Client: The target is a DUF4440 domain-containing protein from Actinomycetes: MSDPADIEQLNTLNTAFIEACRLGSWPGLRKLLSDWFRYVDGTTGQMWDMAEYIADLEAHPDPTLRIDQVIIHMAGDTAGVTARTSNRSGTHNRYLDVYAREPSGWRCVQACVWPTQA

The starting nanobody is: QVQLQESGGGLEQPGGSLRLSCATSGVDISTNAVGWYRQAPGKQRELVATFRSGGTIKYADFVEGRFTISRDNAKNTVYLQMNGLRPEDTAVYYCHAAEGGSGRGIRPEYWGQGTQVTVSS

Backbone model:
């Protein structure tokens, strides 16, 4: 059974991640991401390093971003956090973020985003 | 409406050069990902070179310094200068654009019709 404190922390981190995406704000993300972070663009299959991901995020804030269908699944010192995203432009995606427990706390080590049907 | 129109393909000798152009409309090439993919017969489409959203440039490993991507924002045009052409560069080359994301979104992507590049063996 997952530790309720870990679930609460992961929910808080997920919410903070989404707010950083709405604002296009790297300072909002800097405590969330592992130094080993990688991003997978599910449409093209390209993998981006942290600097590339941050540059994209800062160039393209989305204040209309919403999430639903949030699921957190823990396995020991790792967790998957997934949700569906939508925005006013009508784009629908799902993401899967992988978090690992590091000495500094839970950190996102990988994010993957792919398009879904509305 | 986003439109991407490639031009500049053709037949070349090994070691030759070609310059591809992609005229764009309906997408801001200064802030979005815009670049080039290719597809040879019987192969999957593969990245050649792209501006990523945020401004960085990525080249596929097989480019080996032979190709250069550039853009002219005033003309809404992206270019691929191809030098040192080899027979294995023979493919249809596609302009590709993807609108940038919130860090959470793959936004719509668009493809041109393609331009044929043929390098004689």
């Amino acid at each position: 059974m997952s530790d309720p404190a870990d679930i609460e922390q992961l929910n808080t981190l997920n919410t903070a991640f989404i707010e950083a995406c709405r604002l296009g704000s790297w300072p909002g993300l800097r405590k969330l991401l592992s130094d080993w972070f990688r991003y997978v663009d599910g449409t093209t299959g390209q993998m981006w390093d942290m600097a590339e991901y941050i540059a994209d995020l800062e160039a393209h804030p989305d204040p209309t971003l919403r999430i639903d269908q949030v699921i957190i699944h823990m396995a020991g010192d790792t967790a998957g956090v997934t949700a569906r995203t939508s925005n006013r432009s009508g784009t629908h995606n799902r993401y899967l973020d992988v978090y690992a427990r590091e000495p500094s706390g839970w950190r996102c080590v990988q994010a993957c985003v792919w398009p879904t049907q509305a | 409406q986003v439109q991407l129109q490639e031009s500049g393909g053709g037949l070349e000798q090994p070691g030759g050069s070609l310059r591809l152009s992609c005229a764009t409309s309906g997408v801001d090439i200064s802030t979005n990902a815009v670049g080039w993919y290719r597809q040879a017969p019987g192969k999957q489409r593969e990245l050649v070179a792209t501006f990523r959203s945020g401004g960085t440039i990525k080249y596929a490993d097989f480019v080996e310094g032979r190709f250069t991507i550039s853009r002219d924002n005033a003309k809404n045009t992206v270019y691929l200068q191809m030098n040192g052409l080899r027979p294995e560069d023979t493919a249809v080359y596609y302009c590709h654009a993807a609108e940038g994301g919130s860090g959470r979104g793959i936004r719509p992507e668009y493809w041109g019709q393609g331009t044929q590049v043929t390098v004689s063996s």

Consultant: All structures and binding outcomes here come from computation, not measurement.

Client: Numbering each chain sequentially, what does Gly54Ala + Thr56Asp do in the binder's CDR2?

Consultant: The predicted effect is negative. The original residues only graze the target's Ala55 and Glu52, and the mutant has no reliable pose. The new carboxylate may repel that glutamate.

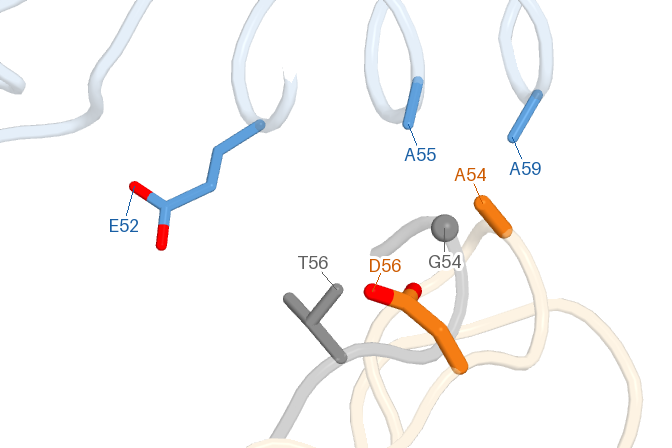
Gly54Ala + Thr56Asp near target Glu52, Ala55 and Ala59, with old side chains gray, new ones orange and target residues blue. These views use one predicted model apiece and draw its polar contacts as dashes; some don't hold up in repeat predictions, and the text doesn't count them.

Client: What about Arg52His + Gly54Tyr?

Consultant: The calculation disfavors it. Binder Arg52 hydrogen-bonds to the target's Gln46, lies against Trp48 and forms a salt bridge with Glu52. Shorter, mostly neutral histidine probably cannot do the same, though the pose is uncertain and tyrosine could also matter.

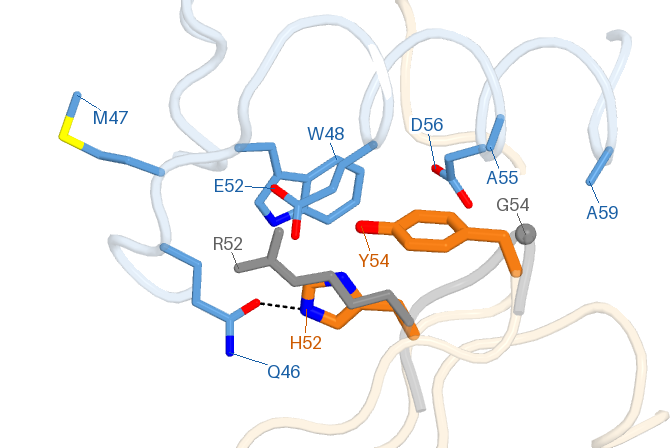
Arg52His + Gly54Tyr near target Gln46, Trp48, Glu52 and Ala55.

Client: And Ser53Thr + Gly54His + Gly100Ser?

Consultant: This is computed to be unfavorable. In the starting design, Ser53 hydrogen-bonds to target Asp56, while both glycines make only glancing contact. Without a dependable mutant pose, the cause is unclear.

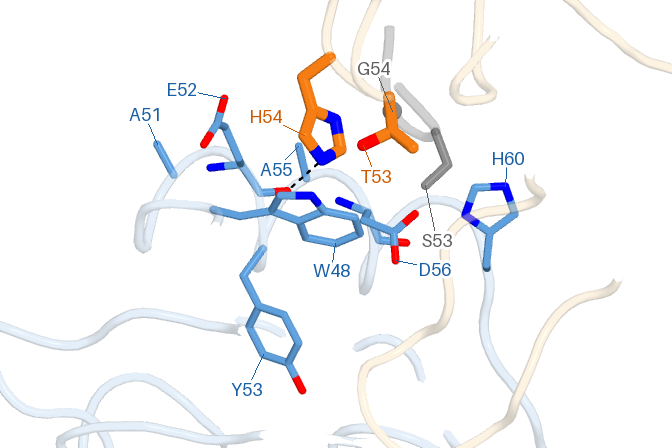
Ser53Thr and Gly54His near target Glu52, Ala55 and Asp56.

Client: How does Ser53Thr + Gly101Ile fare?

Consultant: It is strongly favored by the calculation and becomes the current lead. Thr53 keeps the hydrogen bond to target Asp56 and adds packing against Ala55. In CDR3, Gly101 hardly met the target; isoleucine rests against the target's Asp41 and Trp48, with backbone hydrogen bonds to Tyr39 and Asp56. Its branched side chain plausibly fills empty space and steadies the loop, although the two replacements share the credit.

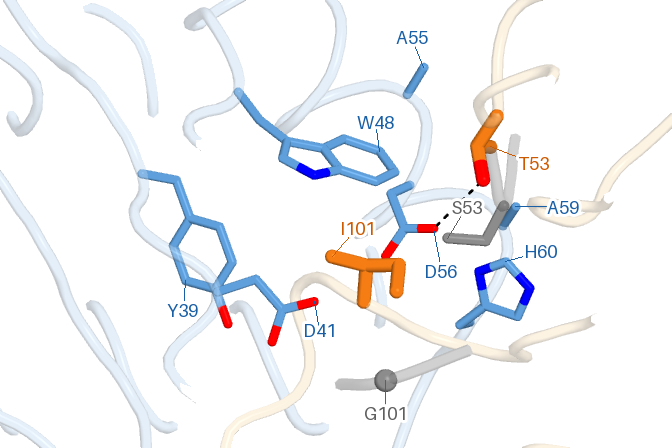
Ser53Thr + Gly101Ile near target Tyr39, Asp41, Trp48 and Asp56.

Client: What happens with Gly100Asn + Ile101Arg?

Consultant: It is predicted to destabilize the complex greatly, and no trustworthy pose emerges. In the current lead, Gly100's backbone bonds to target His60 and Ile101 lies against target Trp48. A long, charged arginine may suit that spot poorly.

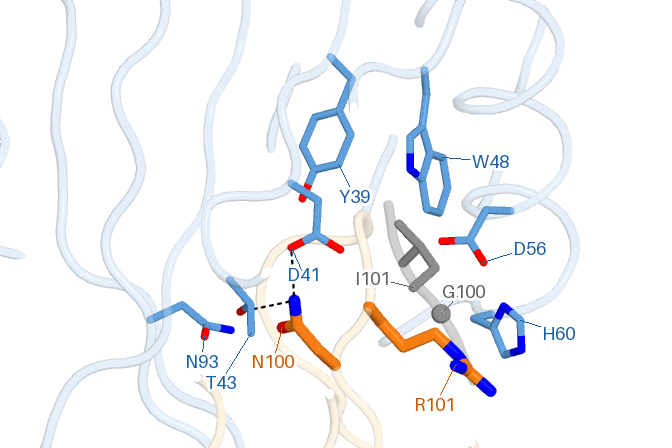
Gly100Asn + Ile101Arg near target Tyr39, Trp48, Asp56 and His60.

Client: And Ile101Lys + Arg104Ile?

Consultant: The predicted effect is strongly negative, with the placement unresolved. Besides removing Ile101, this removes Arg104, which lies among the target's Phe17, Cys21, Leu65 and Tyr95 and pairs with Asp97. Isoleucine offers neither that reach nor that charge.

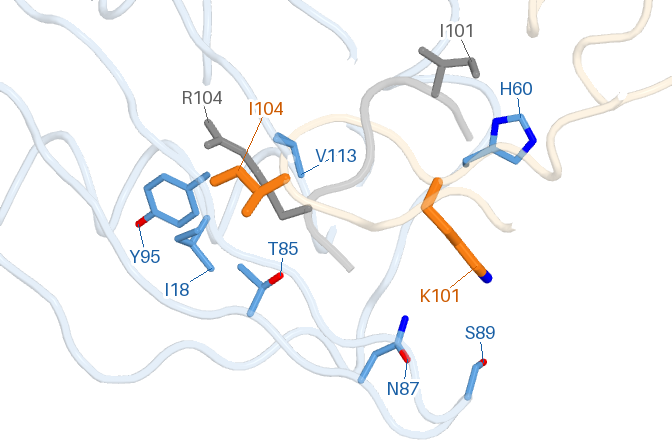
Ile101Lys + Arg104Ile near target Ile18, His60, Thr85 and Tyr95.

Client: What does Gly105Ile + Glu109Ser give?

Consultant: The calculation favors it, so both replacements enter the current lead. Gly105 offered a backbone hydrogen bond to target Asn93; isoleucine instead nestles against the target's Leu65, Thr85, Ser86, Asn87 and Asn93. Glu109 only brushed target Thr43, and serine finds no lasting partner. The added packing is the likelier explanation, but it is not isolated.

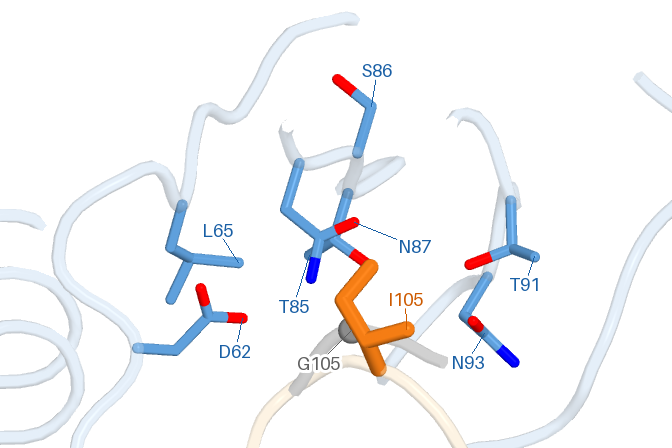
Gly105Ile near target Leu65, Thr85, Ser86, Asn87 and Asn93.

Client: What about Thr31Ile + Gly103Ala + Ile106Phe?

Consultant: This mutant is predicted to stabilize the complex, and all three replacements carry forward. Binder positions 31, in CDR1, and 103 remain marginal contacts. Phe106 keeps isoleucine's packing against the target's Thr43, Val113 and Trp114 and its backbone bond to Asn93, while extending to Gly42 and Pro115. A broad ring seems to suit this largely nonpolar patch, though the other replacements may contribute.

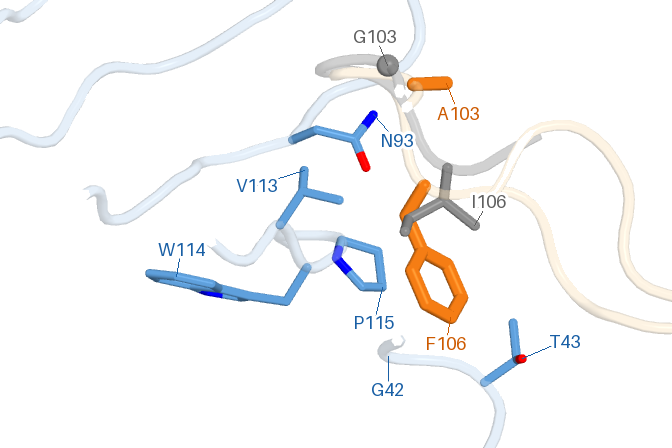
Gly103Ala and Ile106Phe near target Thr43, Val113, Trp114 and Pro115.

Client: How about Gly54Phe + Gly100Ala?

Consultant: It is computed to be highly unfavorable. Where the glycines scarcely touched, Phe54 meets the target's Glu52 and Ala55, and Ala100 meets its His60. However, binder Asn32 loses its hydrogen bond to His60, and binder Ala33 leaves target Trp48. The added side chains may displace their neighbors.

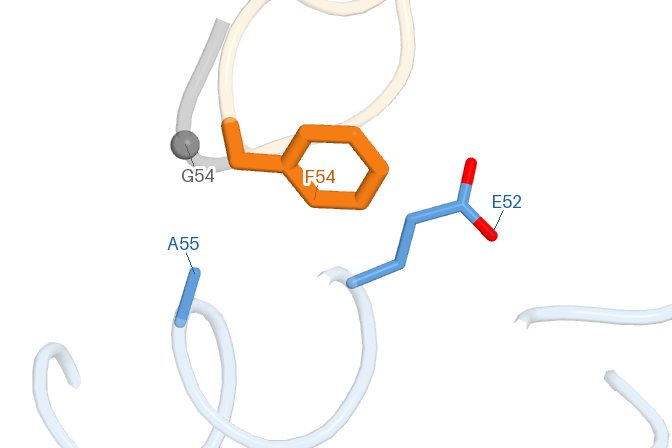
Gly54Phe beside target Glu52 and Ala55.

Client: And going back with Ile31Thr + Ile101Gly?

Consultant: The calculation strongly disfavors that. Position 31 is peripheral either way, but Gly101 loses the packing against the target's Tyr39, Asp41, Trp48 and Asp56, along with both backbone hydrogen bonds. This suggests that isoleucine helps hold the backbone in place.

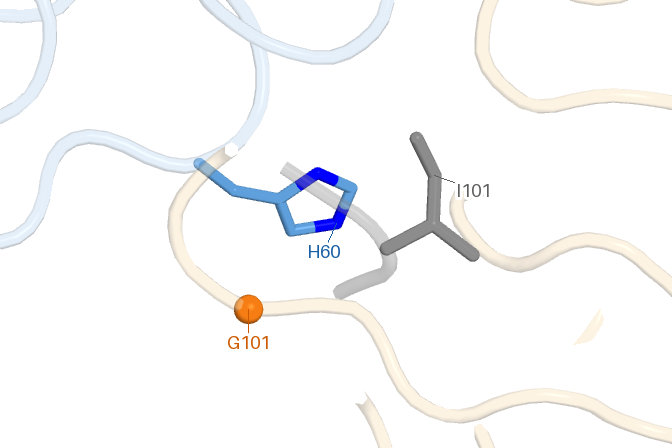
Ile101Gly near target His60, with the old binder laid onto the new pose.

Client: What does Ala98Leu + Arg104Tyr do?

Consultant: The predicted effect is negative. Leu98, like alanine, only skims the target. Tyr104 preserves most of arginine's packing, including target Phe17, Ile18 and Tyr95, but the salt bridge to target Asp97 becomes a hydrogen bond. Filling this site may not be enough without a positive charge.

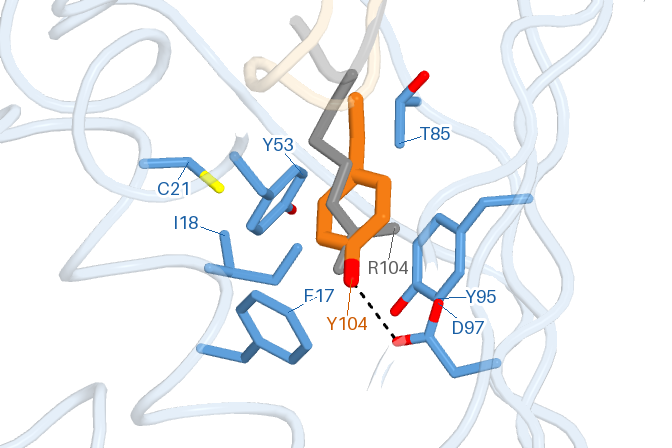
Arg104Tyr among target Phe17, Ile18, Tyr95 and Asp97.

Client: And Ile101Gln + Phe106Gln?

Consultant: The pair is disfavored by the calculation. Gln101 abandons the site by target Tyr39 and Trp48, and binder Ser102 loses its hydrogen bonds to target Asp56. Gln106 gains hydrogen bonds to the target's Asp41, Gly42 and Thr43 but leaves Val113. The new polar contacts apparently do not repay those losses.

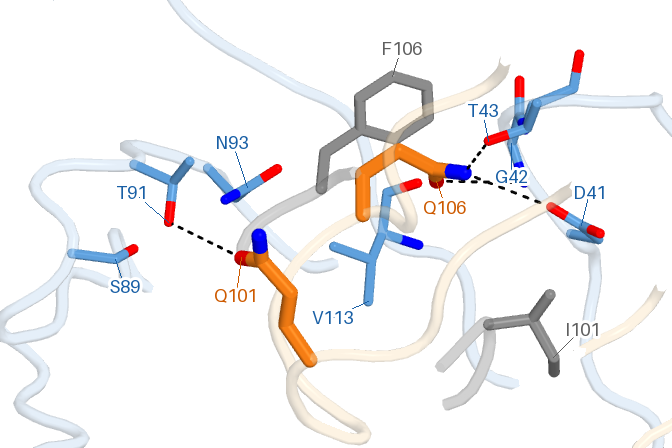
Ile101Gln + Phe106Gln near target Asp41, Thr43, Thr91 and Val113.

Client: What about Ser102Ala + Ile105Val?

Consultant: It is predicted to destabilize the complex. Ala102 keeps serine's packing but lacks the hydroxyl that bonds to target Asp56 and the backbone of Leu57. Valine, one carbon shorter than isoleucine, no longer reaches the target's Leu65 or Thr91. Either loss could be responsible.

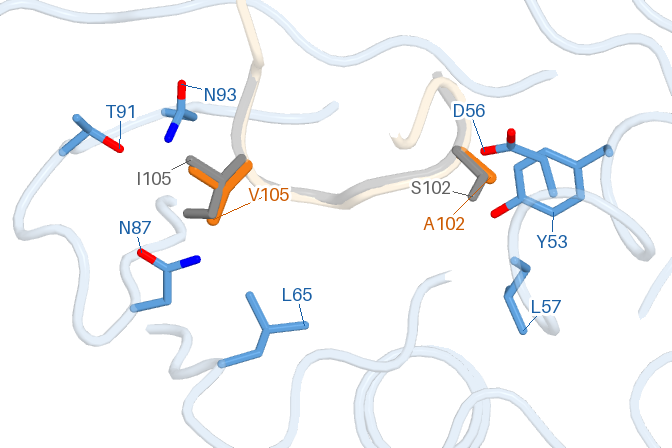
Ser102Ala + Ile105Val near target Asp56, Leu57, Leu65 and Thr91.

Client: How does Thr53His + Arg104Val fare?

Consultant: The computed effect is very unfavorable, and the binder has no convincing pose. Thr53's hydroxyl bond to target Asp56 is given up, as is Arg104's salt bridge to target Asp97. Valine is probably too short for arginine's site, and histidine may crowd threonine's.

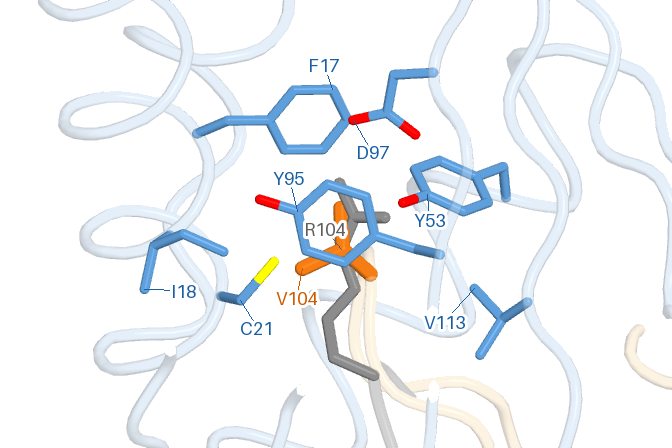
Arg104Val near target Phe17, Ile18, Tyr95 and Asp97.

Client: And Arg52Leu + Phe106Asn?

Consultant: The calculation weighs heavily against it. Leu52 still touches the target's Trp48 and Glu52, but loses the salt bridge and the hydrogen bond to the backbone of Met47. Asn106 retains only the backbone bond to target Asn93 and packing against Pro115. Both charge pairing and nonpolar coverage suffer.

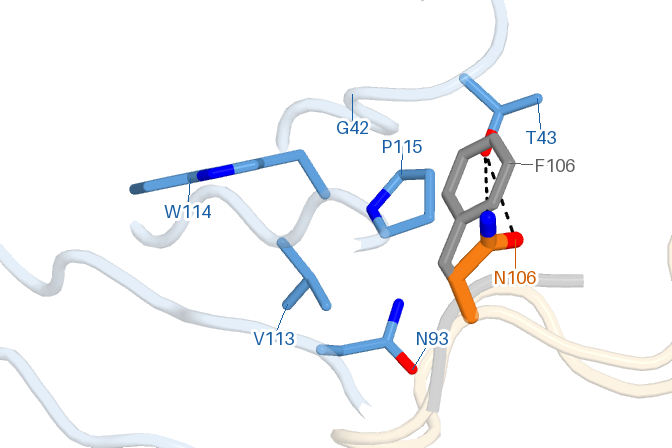
Phe106Asn near target Asn93, Val113, Trp114 and Pro115.

Client: What happens with Gly54Gln + Ala103Leu?

Consultant: Its predicted effect is sharply negative. Gly54 sits lightly by target Ala55, and Ala103 by target Tyr39 and Val113. Larger side chains may not fit there, but the mutant's pose is too uncertain to show a clash.

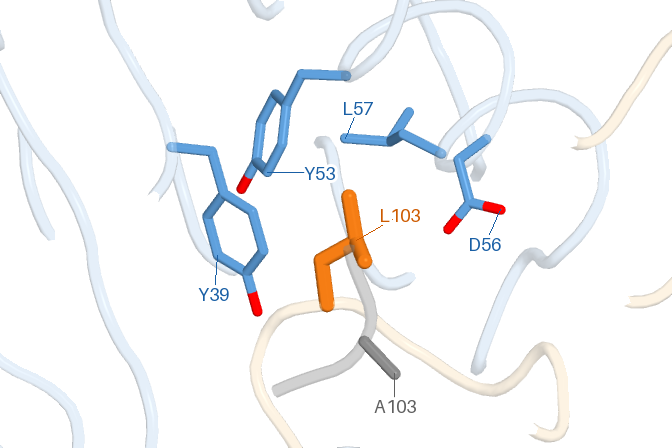
Ala103Leu near target Tyr39, Tyr53, Asp56 and Leu57.

Client: What about Ile101Phe + Ile105Leu?

Consultant: This is strongly disfavored by the calculation. Phe101 keeps both backbone bonds and trades target Asp41 for Tyr53; Leu105 trades the target's Ser86 and Thr91 for Asp62. These modest shifts do not explain so large an effect. Isoleucine's branching close to the backbone may help shape the loop.

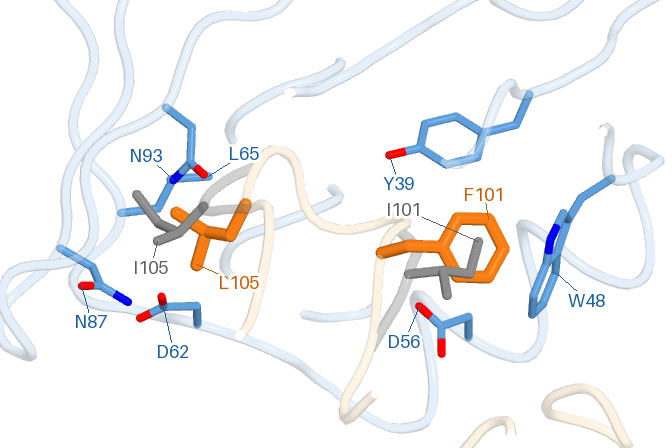
Ile101Phe + Ile105Leu near target Tyr39, Trp48, Asp62 and Leu65.

Client: And Asn32Gly + Arg104Asp + Ser109Met?

Consultant: It is predicted to destabilize the complex severely, leaving no credible pose. In the current lead, Asn32 hydrogen-bonds to target His60 and Ser109 rests against target Thr43. The likeliest problem is putting a negative charge where arginine pairs with target Asp97.

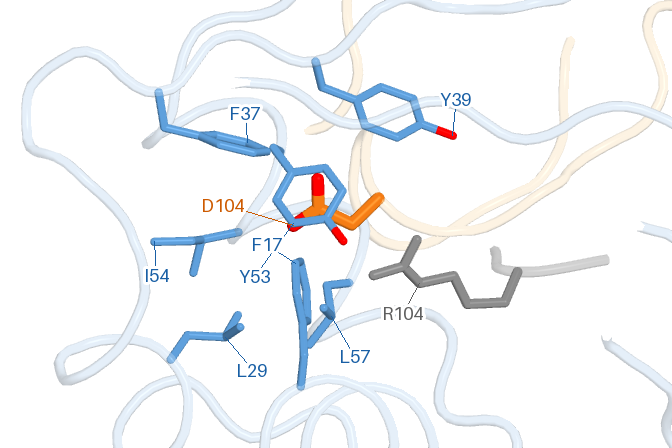
Arg104Asp near target Phe17, Tyr39 and Tyr53, with the mutant laid onto the earlier design's pose.

Client: What does Ile31Val + Phe106Ala give?

Consultant: It is computed to be very unfavorable. Position 31 stays at the fringe. Ala106 keeps the backbone bond to target Asn93 but loses all the ring's packing, including against Val113, Trp114 and Pro115, which probably accounts for most of the effect.

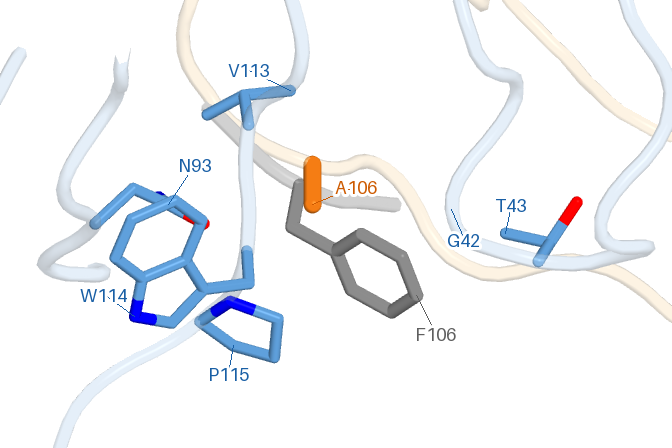
Phe106Ala near target Asn93, Val113, Trp114 and Pro115.

Client: Which design comes out best overall?

Consultant: The current lead, carrying Thr31Ile + Ser53Thr + Gly101Ile + Gly103Ala + Gly105Ile + Ile106Phe + Glu109Ser. It is strongly favored over the start, with a confidently predicted interface.

Its sequence is: QVQLQESGGGLEQPGGSLRLSCATSGVDISINAVGWYRQAPGKQRELVATFRTGGTIKYADFVEGRFTISRDNAKNTVYLQMNGLRPEDTAVYYCHAAEGISARIFRPSYWGQGTQVTVSS

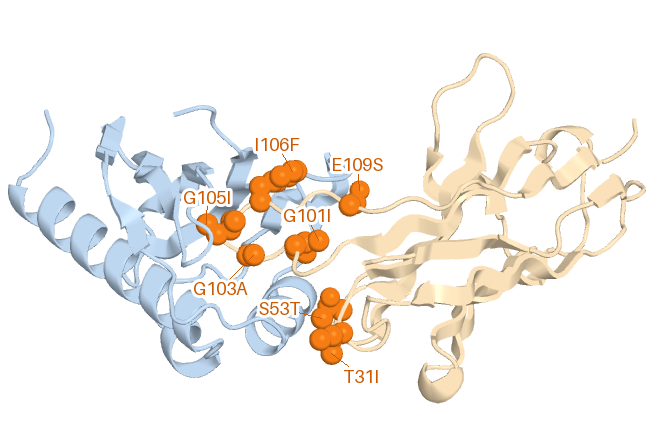
The final complex, with the target pale blue, the binder pale orange and side chains that differ from the start as orange spheres.

Client: So what does this target want from a binder?

Consultant: The predictions favor a CDR3 that combines well-fitted nonpolar side chains with a few polar anchors. That means isoleucine at 101 against target Tyr39 and Trp48, isoleucine at 105 against target Leu65 and Thr85, and phenylalanine at 106 over target Val113, Trp114 and Pro115. Between them, Ser102 supplies a hydroxyl to target Asp56, and Arg104 reaches through a nonpolar site to target Asp97. In CDR2, they favor Arg52 paired with target Glu52, and a small hydroxyl-bearing residue at 53 facing target Asp56.

They disfavor mutants that give up either arginine, put smaller or polar residues at 101 or 106, or swap Ile105 for even a close relative. Every mutant replacing Gly54 or Gly100 also falls behind. Because replacements always come in combination, these individual preferences remain inferences.